# Nanobody replacements against Dasania acylphosphatase

Target, acylphosphatase from Dasania: MAEQLSTLHGFVSGKVQGVWFRAFTQQQALAANVCGWAKNLSDGRVEFMLSGAADDLLAVCKALHQGPEHARVDRVDVETLAYKELSGFQIR

Starting nanobody, numbered sequentially along the chain: QVQLVESGGGLVQAGGSLRLSCAVSGRSVSLLPMGWFRQAPGKEREFVAGIVGVDGRTYVADSAKGRFTISRDNAKNSVYLQMDSLKPEDTALYYCAARESLNEDGYSEPEKYDYWGQGTQVTVSS

Computed backbone of the complex, before any changes:
């Protein structure tokens, strides 16, 4: 069944920059038909926005808790928002 | 706008059962961590049970463990609290609450919840 569209906004902490985390996020999002963006922050975190169907968003979010091979994910802080329509998946 | 409406409260004999419902509008329950809290007269609001986190893990307060079960129904966009083996000590105003954060930290802390229902009264007589 199609689910209500929604948006997740969050931050990933740990060894998450310089390990292809944003590209990993893009890969997961595109595979799950999720739009959004991922951005390296000056404090060492990765910020992300994900928009899509609820089950697709949860799948991407679960993948972010694991991260790509060379990352160490210490914490994913994420909140649900009302849907924001976004197109594609940008690395910022 | 997220809105929560509780139902299912009432008067029940000790040892009996009730099922509380929380109907959610404005957000999918699959992306909205939720908890049940209760408040007896003269006491602080206390955590009863929650379904939280990205993977929907459930927690039940020690005072309710083995007697209360939290569940959700995505098709009806609702969360339930099944209360069995009720005791007079369970008498309280029961609230459902929801939070935007999908983090599990603070799942038992009322101040971490962003949306609240108006409550449904549960009265357990001896």
């Amino acid at each position: 069944m199609a689910e209500q569209l929604s948006t997740l906004h969050g931050f990933v902490s740990g060894k998450v920059q310089g390990v292809w985390f944003r590209a990993f996020t893009q890969q997961q999002a595109l595979a799950a038909n999720v739009c959004g963006w991922a951005k390296n922050l000056s404090d060492g975190r990765v910020e992300f926005m994900l928009s899509g169907a609820a089950d697709d968003l949860l799948a991407v979010c679960k993948a972010l808790h694991q991260g790509p091979e060379h990352a160490r994910v210490d914490r994913v802080d994420v909140e649900t928002l009302a849907y924001k329509e976004l197109s594609g998946f940008q690395i910022r | 706008q997220v809105q929560l409406v509780e139902s299912g409260g009432g008067l029940v004999q000790a040892g009996g059962s009730l099922r509380l419902s929380c109907a959610v509008s404005g957000r999918s329950v699959s992306l909205l961590p939720m908890g049940w809290f209760r408040q007896a007269p003269g006491k602080e609001r206390e955590f009863v049970a929650g379904i939280v986190g990205v993977d929907g893990r459930t927690y039940v307060a020690d005072s309710a463990k083995g007697r209360f079960t939290i569940s959700r129904d995505n098709a009806k966009n609702s969360v339930y609290l099944q209360m069995d083996s009720l005791k007079p000590e369970d008498t309280a105003l029961y609230y459902c609450a929801a939070r935007e954060s999908l983090n599990e930290d603070g799942y038992s802390e009322p101040e971490k919840y962003d949306y609240w229902g108006q409550g449904t009264q549960v009265t357990v007589s001896s």

All structures and binding effects described here were predicted by computation, not measured.

## Round 1: R27Y/S30I

In the nanobody's CDR1, Arg27 rested against target Leu81, while Ser30 grazed target Ala54 and Leu58. When modelled, R27Y/S30I came out behind the working design, at this point the starting sequence. The variant could not be placed reliably on the target, and neither replacement could be blamed alone.

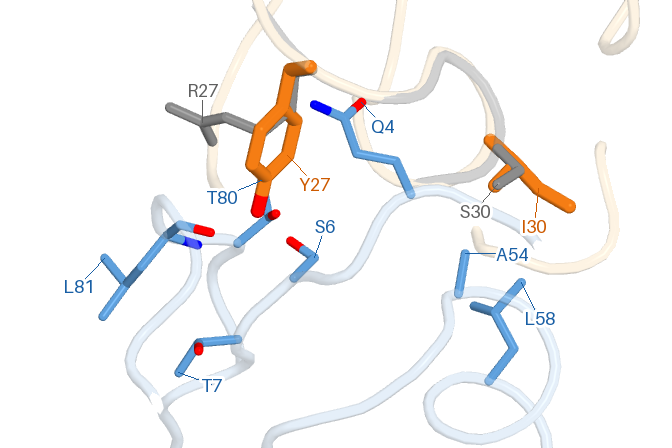
R27Y/S30I overlaid on the earlier pose near target Ala54, Leu58 and Leu81, with old side chains gray, new ones orange and target residues blue. Dashes in these pictures mark polar contacts in a single prediction; the text goes by what most predictions agree on, which may be fewer bonds.

## Round 2: N103S/D114Q

In CDR3, Asn103 packed against target Asp77 and hydrogen-bonded to it and to the target's Val78 backbone; Asp114 had no steady contact. Introduced into the working design, N103S/D114Q produced a predicted loss in binding. Its pose was uncertain. Serine may have been too short to replace the amide's bonds, although D114Q could have contributed.

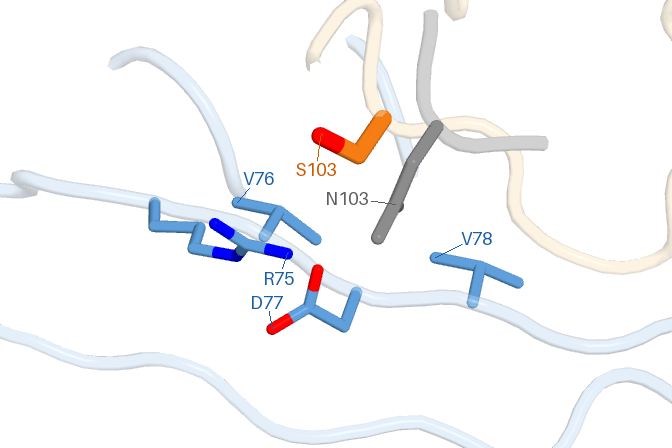
N103S beside target Asp77 and Val78.

## Round 3: E100Y/N103V

Glu100 in CDR3 formed a backbone hydrogen bond with target Thr80 but lay near the like-charged target Glu79; Asn103 bonded to target Asp77 and Val78. E100Y/N103V disfavored binding in the prediction, leaving no dependable pose. Valine's inability to form side-chain hydrogen bonds may have outweighed any benefit of removing the charge.

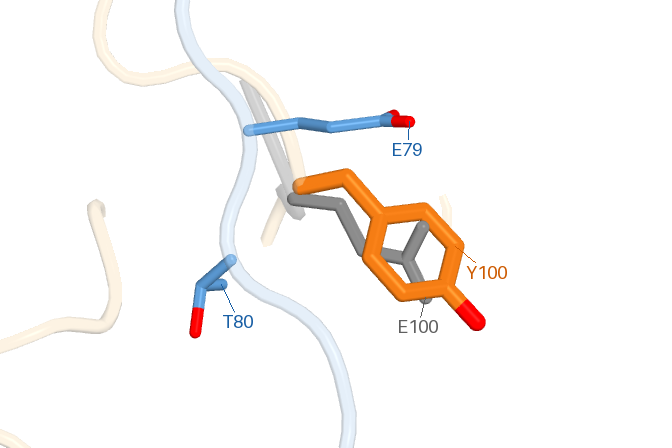
E100Y overlaid on the earlier pose beside target Glu79 and Thr80.

## Round 4: S101L

Ser101 in CDR3 only brushed target Val78 and Glu79. Predicted binding of the S101L variant was weaker than that of the working design. No clear pose emerged; leucine was perhaps too bulky beside the target strand.

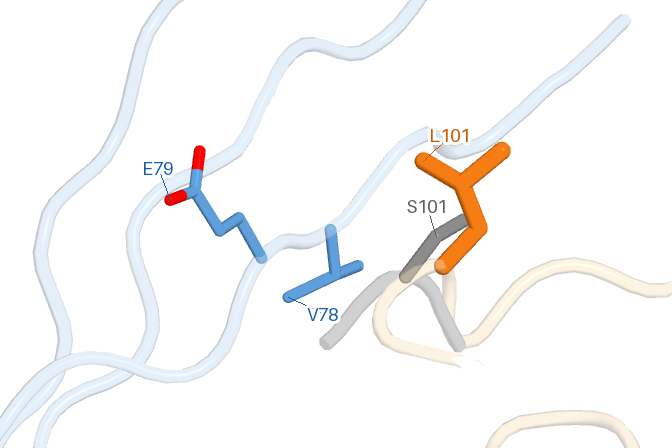
S101L beside target Val78 and Glu79.

## Round 5: D105L

Asp105 in CDR3 formed a salt bridge with target Arg75. Once modelled, D105L fell behind the working design, with its placement unresolved. Leucine could not pair with arginine's positive charge, the likely cause of the loss.

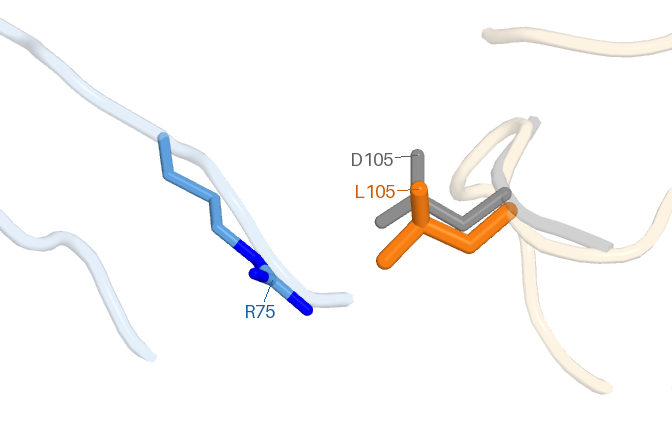
D105L beside target Arg75.

## Round 6: R27F/S28N

Arg27 lay against target Leu81, and its neighbor Ser28 lightly touched target Gln4 and Ala54. R27F/S28N lowered predicted binding and gave no trustworthy pose. An aromatic residue at 27 again accompanied a loss, but again not on its own.

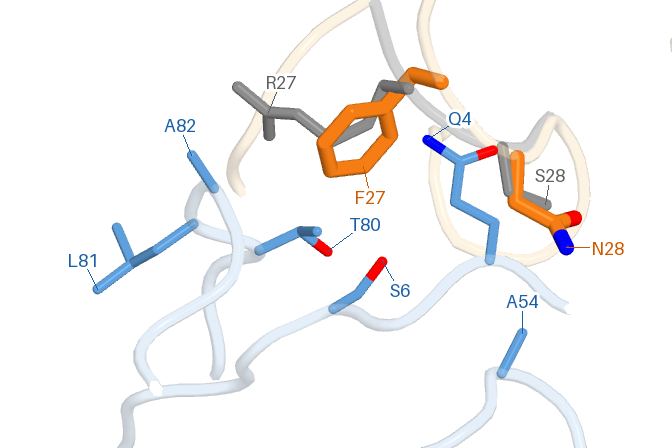
R27F/S28N near target Gln4, Ala54 and Leu81.

## Round 7: L102G

Leu102 in CDR3 packed against target Val78 and Thr80 and shared a backbone hydrogen bond with Val78. L102G was computed to disfavor binding, and the variant's position was unclear. Glycine presumably gave up the packing and loosened the loop.

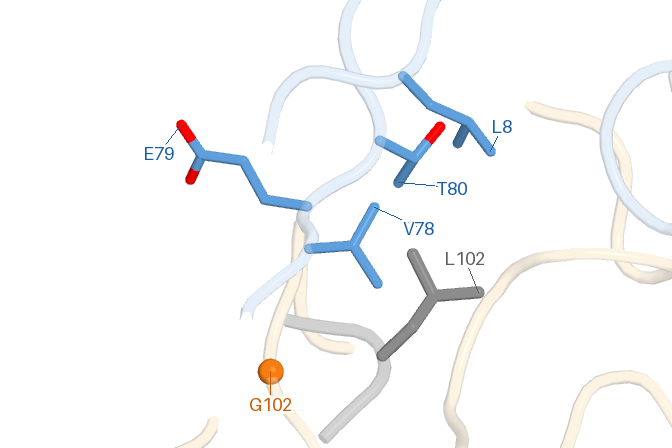
L102G overlaid on the earlier pose near target Val78 and Thr80.

## Round 8: L31Y

Leu31 in CDR1 nestled among target Leu8, Ala54, Leu57 and Leu58. The L31Y variant was predicted to bind more weakly than the working design. It had no reliable pose, perhaps because a large ring with a polar hydroxyl fitted this aliphatic patch poorly.

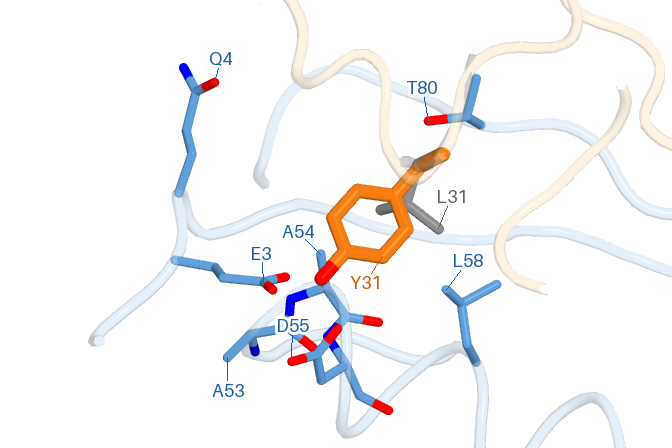
L31Y overlaid on the earlier pose near target Ala54, Leu58 and Thr80.

## Round 9: R27H/S30W

These replacements returned to Arg27, against target Leu81, and Ser30, at the fringe of target Ala54 and Leu58. In the model, R27H/S30W trailed the working design and could not be positioned with confidence. As in round 1, crowding at 30 or the loss of arginine could have been responsible.

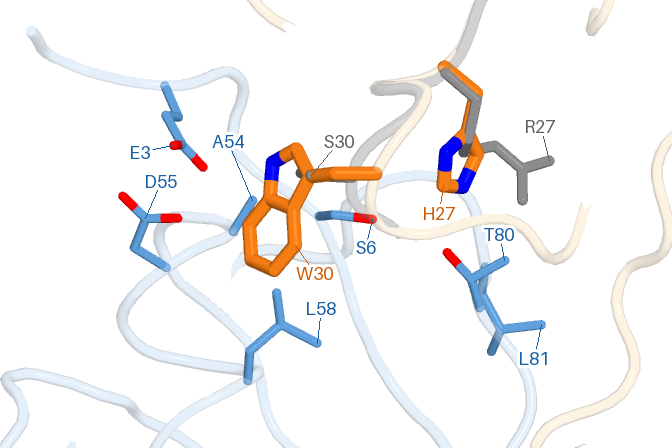
R27H/S30W overlaid on the earlier pose near target Ala54, Leu58 and Leu81.

## Round 10: R27Y/L102F

Arg27 contacted target Leu81, and Leu102 contacted target Val78 and Thr80. Introducing R27Y/L102F produced a computed loss in binding, with an uncertain pose. Either ring may have fitted badly. None of the variants so far was carried forward.

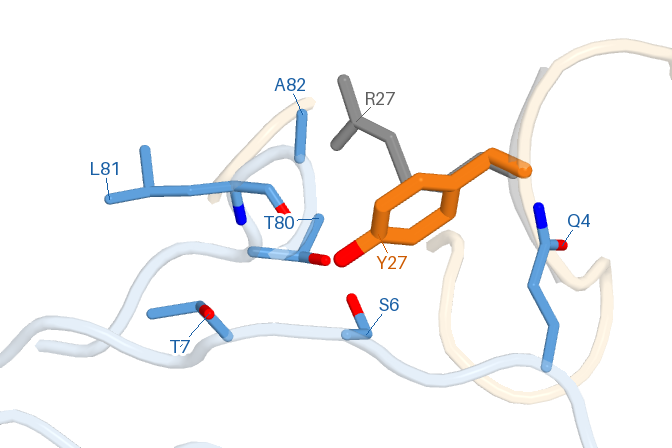
R27Y overlaid on the earlier pose near target Thr80 and Leu81.

## Round 11: L32I/D55F

Leu32 in CDR1 skimmed target Thr80, and Asp55 in CDR2 made only glancing contact with target Lys62. L32I/D55F favored predicted binding and became the working design. Ile32 had no steady contact, whereas Phe55 packed against target Lys62 and His65. A ring against lysine's hydrocarbon stem and histidine's imidazole plausibly explained the gain, although D55F was not tested alone.

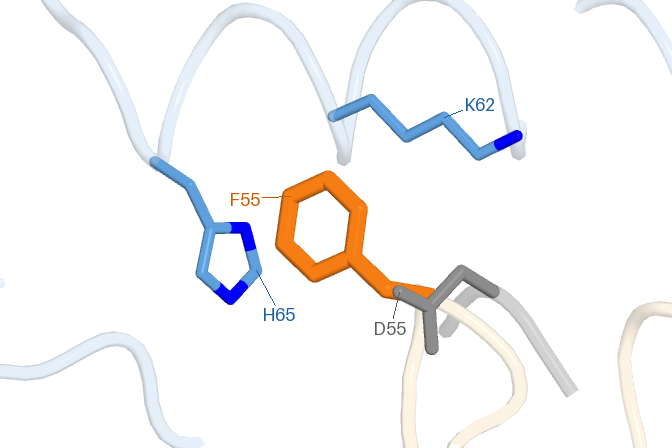
D55F beside target Lys62 and His65.

## Round 12: G26Q/N103K

Gly26 in CDR1 just reached target Gln4, while Asn103 bonded to target Asp77 and Val78. Predicted binding of G26Q/N103K was far weaker than that of the working design, and no convincing pose was found. Lysine might have complemented Asp77 but could not copy the amide's geometry; losing glycine's flexibility may also have mattered.

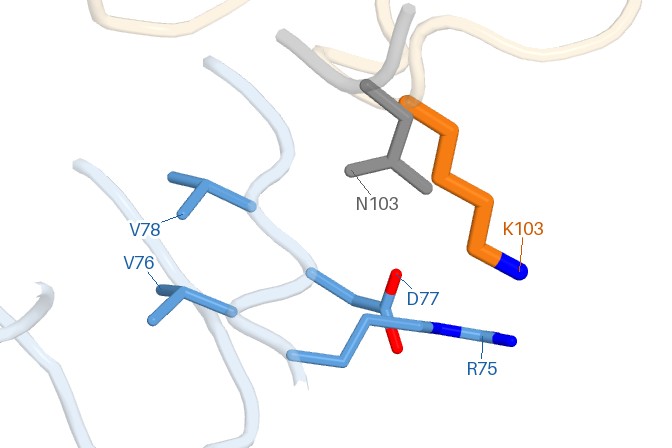
N103K near target Arg75, Asp77 and Val78.

## Round 13: L31F/V54K

Leu31 now packed against target Ala54, Leu57 and Leu58, its backbone hydrogen-bonded to target Thr80. Val54 in CDR2 sat against target Cys61, Lys62 and His65. When modelled, L31F/V54K came out far behind the working design, without a credible pose. The ring may have crowded the leucine's site, or the new lysine may have repelled target Lys62.

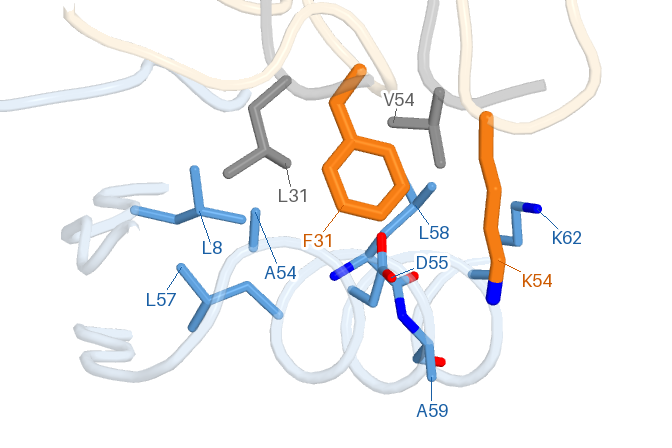
L31F/V54K overlaid on the earlier pose near target Ala54, Leu58 and Lys62.

## Round 14: E100N

Glu100 still bonded through its backbone to target Thr80, with its charge close to target Glu79. Introduced alone, E100N produced a large predicted gain in binding and was carried forward. Asn100 kept the backbone bond, so relief of charge repulsion was the likely reason. Tyrosine had also removed the charge in round 3, but it was bulkier and came with the loss of Asn103.

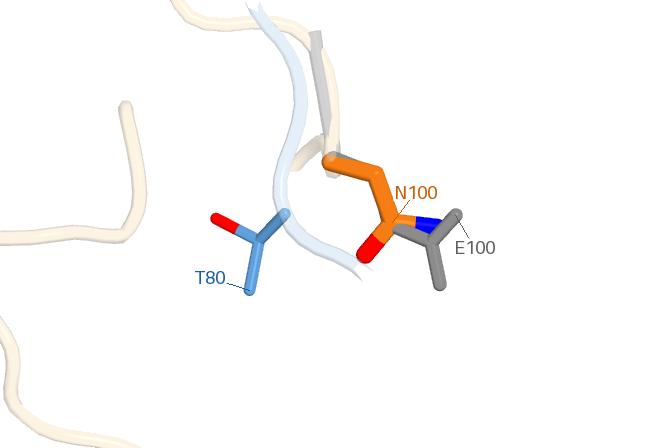
E100N beside target Thr80.

## Round 15: V54I/F55T

Val54 and Phe55 both packed against target Lys62 and His65, with Val54 also touching target Cys61. V54I/F55T disfavored binding in the prediction and was set aside. Ile54 kept valine's partners, and Asn103 gained a hydrogen bond to the target's Val76 backbone, but Thr55 had no steady contact. Losing the ring's packing was the likeliest cause.

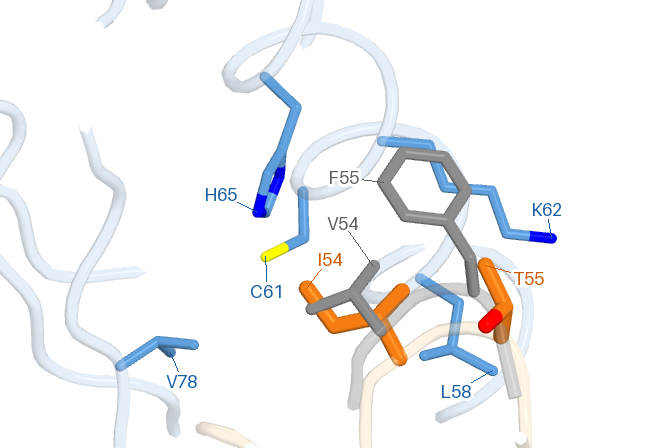
V54I/F55T near target Cys61, Lys62 and His65.

## Round 16: L102Y

Leu102 now packed against target Leu8 and Val78, retaining its backbone bond to Val78. The L102Y variant was predicted to bind far more weakly than the working design and was dropped. Tyr102 kept that bond and packed against target Leu58 and Val78, but Asn103 lost its hydrogen bond to Val78. The larger ring probably shifted the loop; together with the glycine and phenylalanine variants, this suggested that leucine's size suited the site.

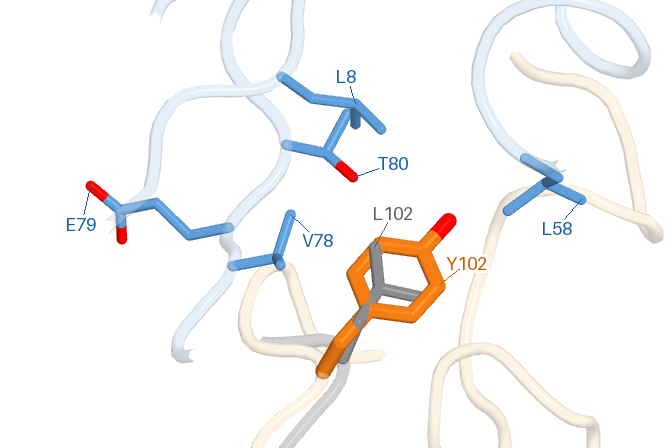
L102Y among target Leu8, Leu58 and Val78.

## Round 17: I32L/P33S

Neither Ile32 nor Pro33 in CDR1 touched the target steadily. When modelled, I32L/P33S came out ahead of the working design and replaced it. Both positions still lacked steady contacts, while Leu31 gained packing against target Thr80 and Leu102 lost its packing against target Leu8. These contacts did not clearly explain the gain, though removing proline may have let CDR1 settle differently.

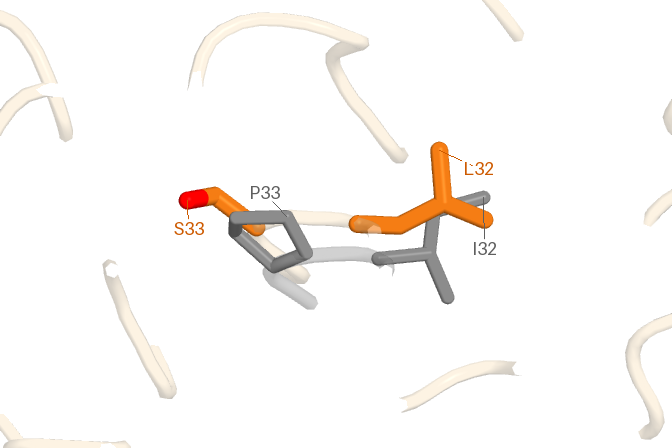
I32L/P33S, with no target residue close enough to be drawn.

## The final design

The best design overall: QVQLVESGGGLVQAGGSLRLSCAVSGRSVSLLSMGWFRQAPGKEREFVAGIVGVFGRTYVADSAKGRFTISRDNAKNSVYLQMDSLKPEDTALYYCAARNSLNEDGYSEPEKYDYWGQGTQVTVSS

It carried P33S/D55F/E100N, position 32 having returned to leucine. Its modelled interface was confident, and its predicted binding was far better than that of the starting nanobody.

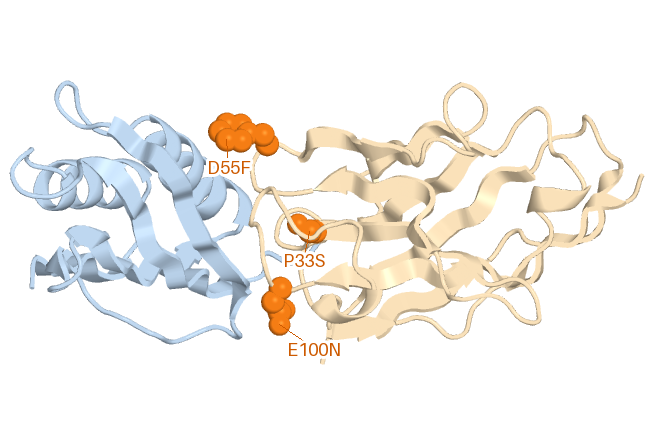
The final complex, with the target pale blue, the nanobody pale orange and side chains differing from the start as orange spheres.

## What this target wants from a binder

The predictions favored a CDR3 running along the target strand from Arg75 to Thr80, with backbone hydrogen bonds from nanobody positions 100 and 102. They favored neutral asparagine at 100 near target Glu79, small serine at 101, leucine at 102 and aspartate at 105 opposite target Arg75. Asn103 bonded to target Asp77 and Val78, and every variant replacing it fared worse, though each carried a second replacement.

Against the helical surface, the predictions favored nonpolar packing: leucine at 31 on target Ala54 and Leu58, valine at 54 beside target Cys61, and phenylalanine at 55 on target Lys62 and His65. The backbone of nanobody residues 26 to 28 added hydrogen bonds to target Gln4.

The models argued against a negative charge at 100, a nonpolar residue at 105, bulk at 101, glycine at 102, and rings at 31 or 102. Less certainly, since these came only in pairs, they argued against rings at 27, bulk at 30 and lysine at 54.